Side-chain recognition between a minibinder and a CopY family repressor

The target is a CopY family transcriptional repressor from Bacteroidota.

Target sequence: MERLTRAEEPVMHIIWSKQKVFVKDIIELMPEPKPPYNTISSLVRILESKGLVGHEAYGKTHMYYPKVSKNEYRRSIFSGMMSDYFDGSYESLMSFIVSSKDLSAEEAKKLKDIINKKDHE

Starting binder sequence: QSPLLKGVTEEQFNPLDKLPVYAMALLNIKTYTAKLKASKNGSKSKRKEYKSEIKYAKKEAKDLKKQLLQ

Predicted complex (target, then binder):
């Protein structure tokens, strides 16, 4: 599953939040300045082509809904990251995180404990 | 949890779901920092893009670290 682009993220988050929307509803919820209708319609069609969004016809317009939940999307992106960058291995993932030195020793221990607890469930 | 607790924060989701997103934010910081250093004589617009990616990835890493360690 492809990762959302920065342009797609706010649109998809509105669709997840509202569950049933028309393009005009998405526009109303976007921050100022409001994007043009065709910009949002094109982004929604891209999300549809990615399999993230479906539609139902309501006369000459479409109501859009998420085909993939926010959690299903996150899990799919997680699986791709693990495969592509960390050899499907939590050890490789954790080794990379520790090597980045973004965590103190105490923070790294807490995180390892959380991971080990979940593994042994 | 029970249905009576629905609407409690998403911080109660499995922390393993956030862990690779945190790792990818860290990787993006490293990757774009290297690209920025390598582009000292490159396009002004590409250097601006790399700086923006670094700033975004740093914010993402900070937020995810906070969520993971709660």
């Amino acid at each position: 599953m492809e990762r959302l682009t920065r342009a797609e993220e706010p649109v998809m988050h509105i669709i997840w939040s509202k569950q049933k929307v028309f393009v005009k509803d998405i526009i109303e919820l976007m921050p100022e300045p409001k994007p043009p209708y065709n910009t949002i319609s094109s982004l929604v069609r891209i999300l549809e082509s990615k399999g993230l969004v479906g539609h139902e016809a309501y006369g000459k317009t479409h109501m859009y809904y998420p085909k993939v939940s926010k959690n299903e999307y996150r899990r799919s992106i997680f699986s791709g990251m693990m495969s592509d960058y960390f050899d499907g291995s939590y050890e490789s993932l954790m080794s990379f995180i520790v090597s980045s030195k973004d965590l103190s020793a105490e923070e790294a221990k807490k995180l390892k404990d959380i991971i080990n607890k979940k593994d042994h469930e | 949890q029970s249905p009576l607790l629905k609407g409690v924060t998403e911080e109660q989701f499995n922390p393993l779901d956030k862990l690779p997103v945190y790792a990818m934010a860290l990787l993006n910081i490293k990757t774009y920092t290297a690209k920025l250093k390598a582009s000292k004589n490159g396009s002004k617009s590409k250097r601006k893009e790399y700086k923006s990616e670094i700033k975004y990835a740093k914010k993402e890493a900070k937020d995810l670290k906070k969520q993971l360690l709660q």

Every structure and outcome described here is predicted by computation, and none has been measured.

The first step, D17E/P20A, outperforms the starting design in silico. Both edits lie in the binder's first helix. D17 has no lasting partner, whereas glutamate, one methylene longer, forms a salt bridge with target R74 and rests against F78. Alanine at position 20 keeps proline's contact with target F78 but gives up M81. The added reach may help, as may removing a proline from a helix, but the two effects cannot be separated. This design becomes the parent, on which further edits are made.

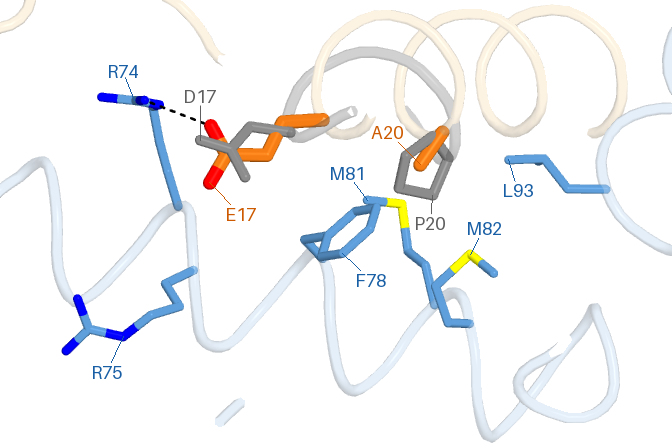
D17E and P20A are shown near target R74, F78 and M81, with old side chains in gray, new ones in orange and target residues in blue. Throughout, dashed lines are the polar contacts of just the one model drawn; the description keeps to bonds found in a majority of the models.

A23G/G42S performs on a par with the parent and is not kept. In the first helix, binder A23 sits against target F86 and I97; without the methyl group, glycine only grazes these and the neighboring L93 and F96. Binder loop position 42 has no persistent contact in either form. The lost packing appears to cost little.

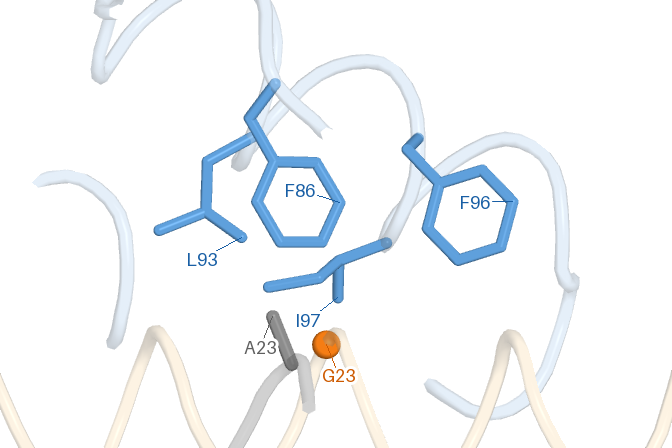
A23G is shown beside target F86, L93, F96 and I97.

With A23G/Q67E, the result is again level, and the parent stands. Glycine makes the same faint approach to the target's hydrophobic surface. Position 67, in the binder's second helix, engages the target neither as glutamine nor as glutamate, so the new charge has no evident partner.

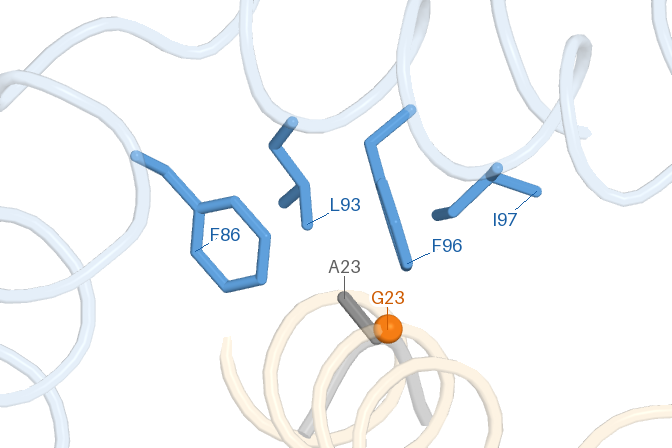
Target F86, L93, F96 and I97 are drawn around the A23G edit.

K6S/E53D makes no appreciable difference and is set aside. Binder loop position 6 has no regular contact before or after. In the second helix, aspartate preserves the salt bridge from binder position 53 to target R6, suggesting that this pairing can accommodate either length of acidic side chain.

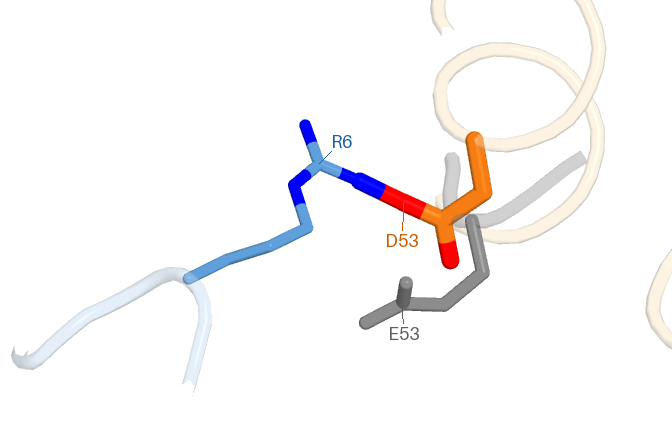
E53D is shown with target R6.

K6T/Y22A underperforms the parent in silico by a wide margin and is discarded. In the parent, Y22 of the first helix lays its ring against target I97, L103 and L111 and hydrogen bonds to D102. Alanine can supply neither the broad surface nor the hydroxyl. The variant cannot be placed reliably on the target, so its contacts are unknown. Since binder position 6 has already tolerated serine, loss of the tyrosine is the likelier cause, though it is not tested alone.

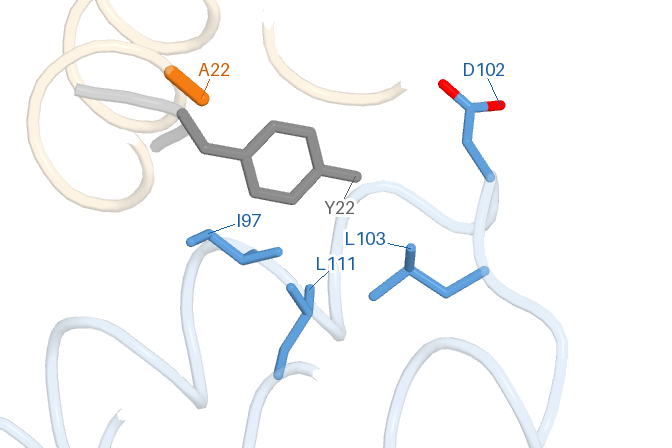
The Y22A site is shown with target I97, D102, L103 and L111.

The next step, A23G/N28D, roughly matches the parent. Glycine once more loosens the contact with target F86 and I97. Farther along the first helix, binder N28 only brushes target R3, while aspartate forms a salt bridge with it. An exposed ion pair competes with water, which may explain why no net gain appears. Neither edit is retained.

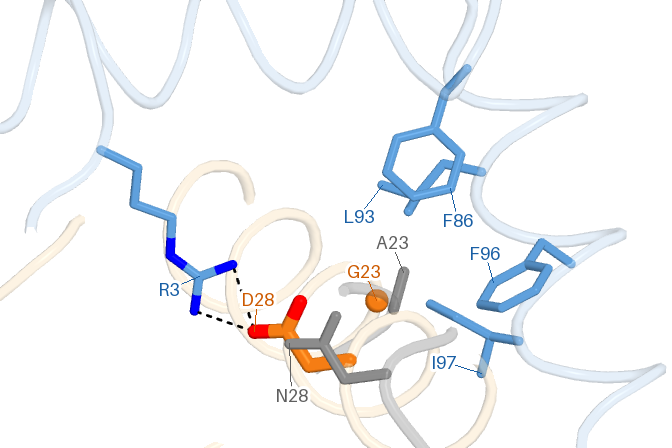
A23G and N28D are shown with target R3, F86, L93, F96 and I97.

V21N/A23G outperforms the parent in silico by a large margin. The local contacts do not explain this: binder position 21 scarcely reaches target M81 as either valine or asparagine, and G23 remains loosely apposed to the surface around target F86. The binder as a whole shifts, however, and L4 in its N-terminal loop gains contacts with target F78, M82 and G88. That added burial plausibly contributes. Because A23G has brought no gain in other pairings, the benefit may come from N21 or from the combination. Both edits pass into the new parent.

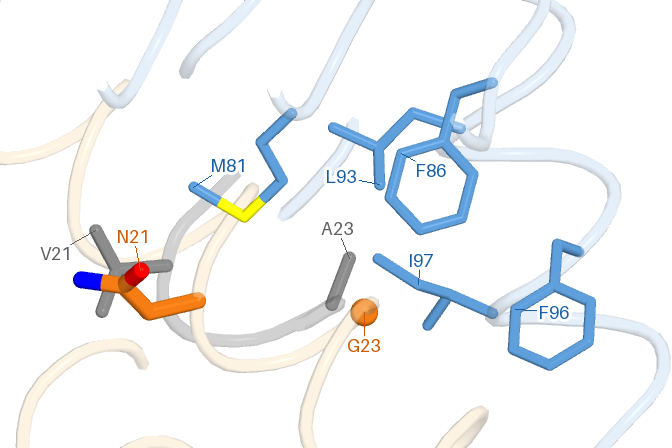
V21N and A23G are shown with target M81, F86, L93, F96 and I97.

Against this parent, E17K/G23I underperforms severely in silico and is dropped. Lysine replaces the salt bridge to target R74 with two positive charges close together. Isoleucine meets target M81, F86, L93, F96 and I97, much more contact than glycine makes, yet binder L4 loses its hold on target F78, M82 and G88. Charge repulsion, a branched side chain that prevents the helix from seating as before, or both could be responsible. More contact at one position need not mean a better interface.

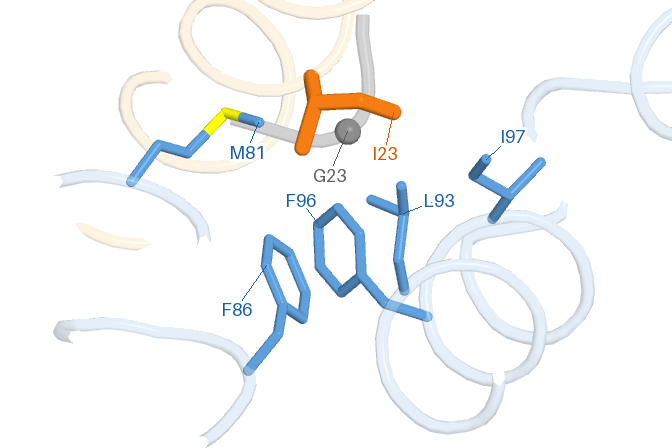
G23I is shown among target M81, F86, L93, F96 and I97.

S2T/V8I leaves performance essentially unchanged, and the parent stays. Both are conservative edits in the binder's N-terminal loop. Threonine touches target S79 as serine does. Isoleucine keeps the backbone hydrogen bond to target R75 and adds a contact with K118, without evident benefit.

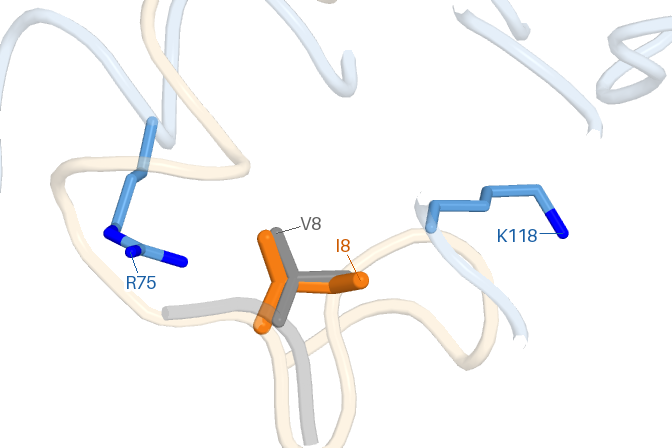
V8I is shown with target R75 and K118.

L5K/L69I also comes out even and is not adopted. Binder L5 lies against target R75 and F78, contacts that lysine abandons. The loop rearranges, with binder P3 taking over from L4 the contact with target M82 and the backbone hydrogen bond to Y90, which may cushion the loss. At the end of the second helix, isoleucine at position 69 stays beside target E107 and exchanges K110 for L111.

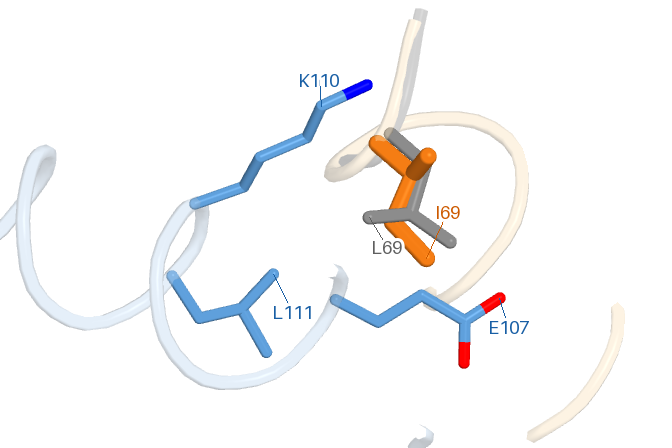
L69I is shown with target E107, K110 and L111.

A20L/L69E neither outperforms nor underperforms the parent in silico. Leucine extends the reach of binder position 20 from target F78 and M81 to M82, F86 and L93, although binder L4 loses target F78. Glutamate at position 69 makes a backbone hydrogen bond to target K110 but brings its charge near the similarly charged E107. Gains and losses may cancel, or both may be small. The parent is unchanged.

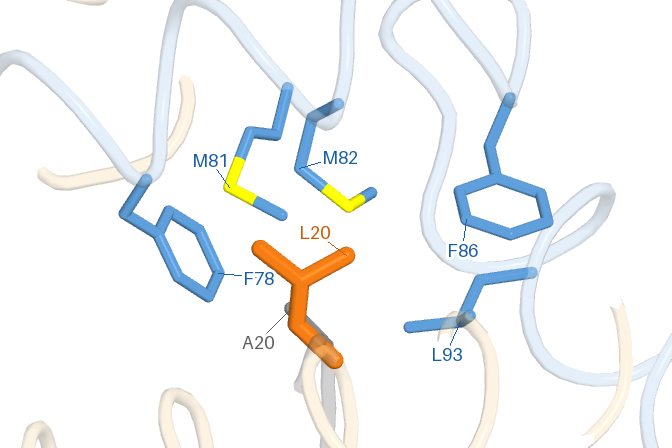
A20L is shown against target F78, M81, M82, F86 and L93.

L5P/Y22E underperforms in silico and is not carried forward. Glutamate at binder position 22 finds a salt bridge with target K101, but forfeits the ring's contacts with I97, L103 and L111 and the hydrogen bond to D102. Proline at position 5 only skims target R75, and the adjacent binder L4 comes away from target F78, M82 and G88. The result fits a need for tyrosine at position 22, although a loop constrained by proline could also contribute.

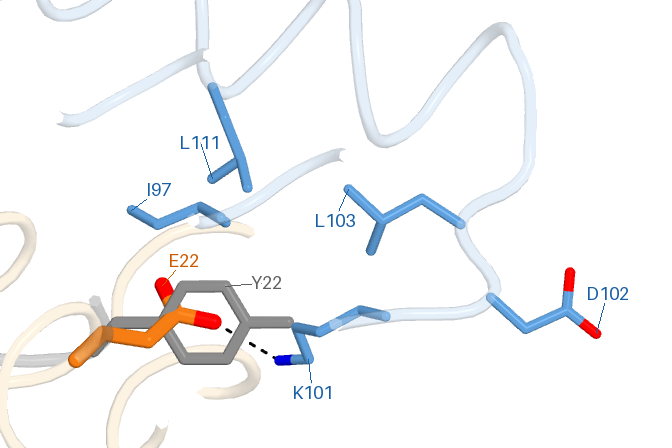
Y22E is shown with target I97, K101, D102, L103 and L111.

Q12E/L69N ties with the parent, which remains in place. Binder Q12, in the first helix, is marginal to the interface near target K117, K118 and E121, and glutamate makes only slight contact with K118. Asparagine at position 69 trades leucine's packing against target E107 and K110 for a backbone hydrogen bond to K110, while binder K65 gains a salt bridge with target D102. Position 69 does not seem to require a hydrophobic residue.

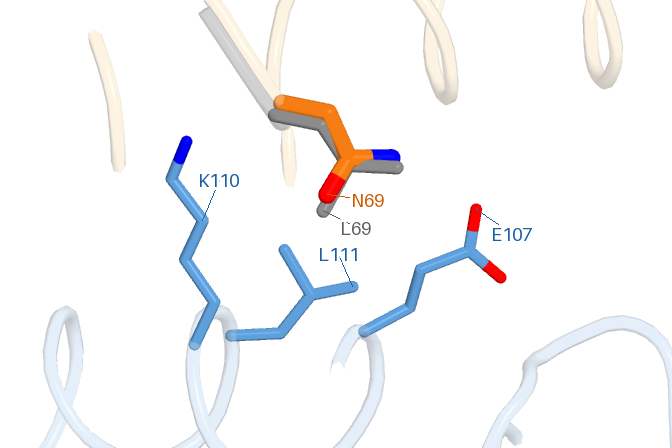
L69N is shown beside target E107, K110 and L111.

For M24I/L69F, the outcome is comparable to the parent, and neither edit is kept. Isoleucine in the first helix retains methionine's contacts with target M81 and Y85 and adds F86. Phenylalanine spreads over target L103 and L111 as well as E107 and K110. Meanwhile binder Y22 loses touch with target L111, so the larger ring may be redistributing packing more than adding to it.

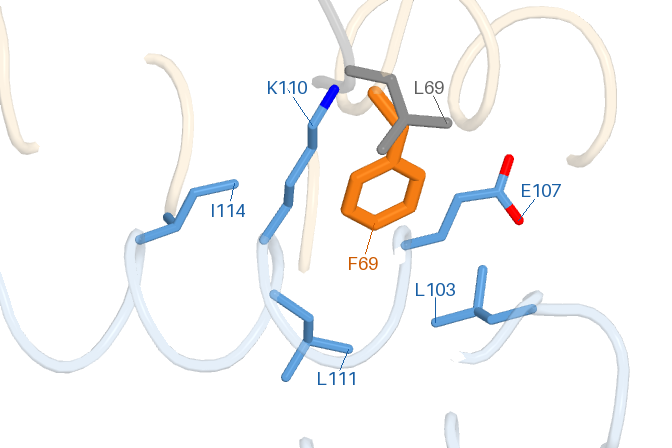
L69F is shown with target L103, E107, K110, L111 and I114.

A20S/L26M holds level without displacing the parent. Each edit sheds a hydrophobic contact from the first helix: serine keeps target F78 but loses M81, and methionine keeps target S100 and D102 but loses I97. New interactions elsewhere, from binder T9 to target R75 and from binder K30 to target F96, may compensate.

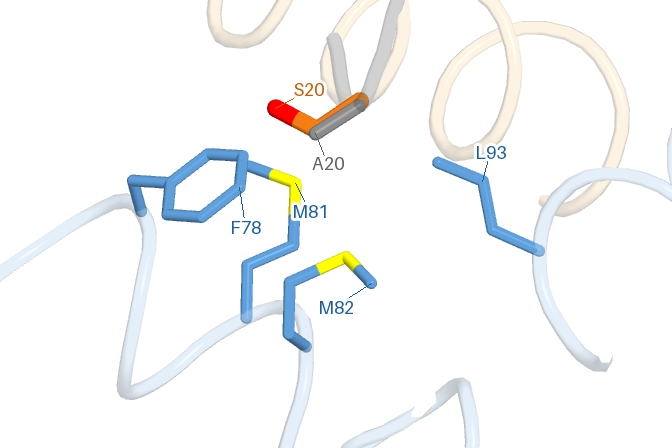
A20S is shown near target F78, M81, M82 and L93.

F13I/L69A underperforms the parent in silico and is rejected. Binder F13, in the first helix, spans target R74, R75 and F78, whereas isoleucine reaches only R75. Nearby, binder L4, V8 and N14 lose their respective interactions with target F78, R75 and R74. Alanine at position 69 is left with a backbone hydrogen bond to target K110, much like the tolerated asparagine. This points to the missing aromatic ring, which suits both arginine and phenylalanine neighbors, although the paired edits leave that an inference.

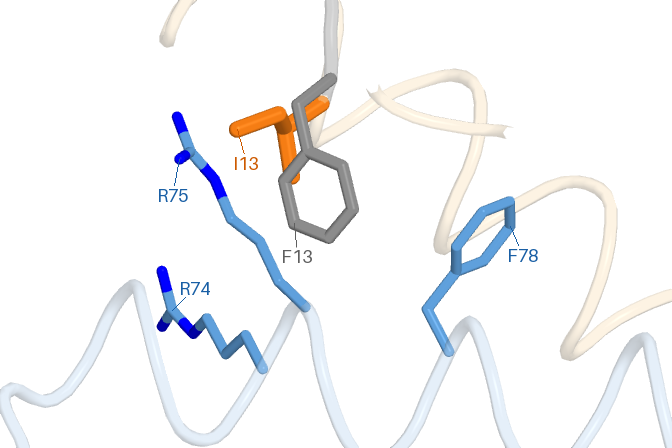
F13I is shown with target R74, R75 and F78.

The best design overall carries D17E/P20A/V21N/A23G. It far outperforms the starting design in silico, and its interface is predicted with confidence.

Final binder sequence: QSPLLKGVTEEQFNPLEKLANYGMALLNIKTYTAKLKASKNGSKSKRKEYKSEIKYAKKEAKDLKKQLLQ

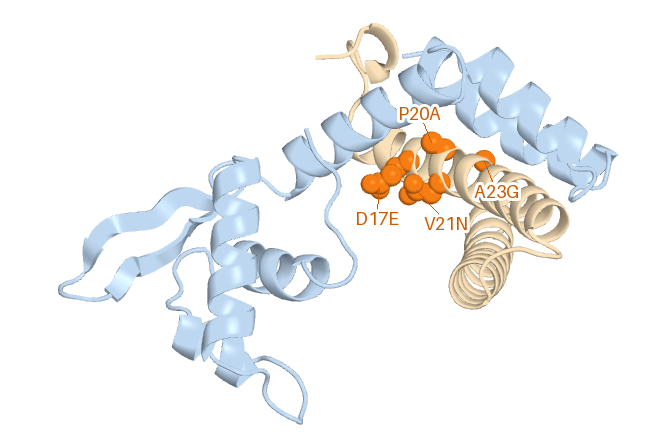
The whole final complex is shown with the target in pale blue, the binder in pale orange and the side chains that differ from the start as orange spheres.

The predictions favor a binder whose first helix covers the target's hydrophobic surface. Binder P15, L16 and L19 together meet target Y90, L93, I97, L111, I114 and I115, while binder M24, L26 and L27 extend the coverage toward target M81, Y85, F96 and S100. Of these, only positions 24 and 26 are varied, so the role of the others is inferred from contacts. Two aromatic residues appear especially valuable: F13 against target R74, R75 and F78, and Y22, which combines hydrophobic packing with a hydrogen bond to target D102.

The favored arrangement also has glutamate at binder position 17 opposite target R74, asparagine at 21 together with glycine at 23, and the N-terminal loop resting near target F78 and M82. Binder position 20 accepts alanine, serine or leucine, and position 69 accepts widely varied chemistry. The changes to avoid, each seen alongside a second edit, are removing either aromatic ring, placing a positive charge opposite target R74, putting a bulky residue at position 23 and possibly introducing proline at 5. Extra contacts or salt bridges at the margins bring no clear gain in predicted binding.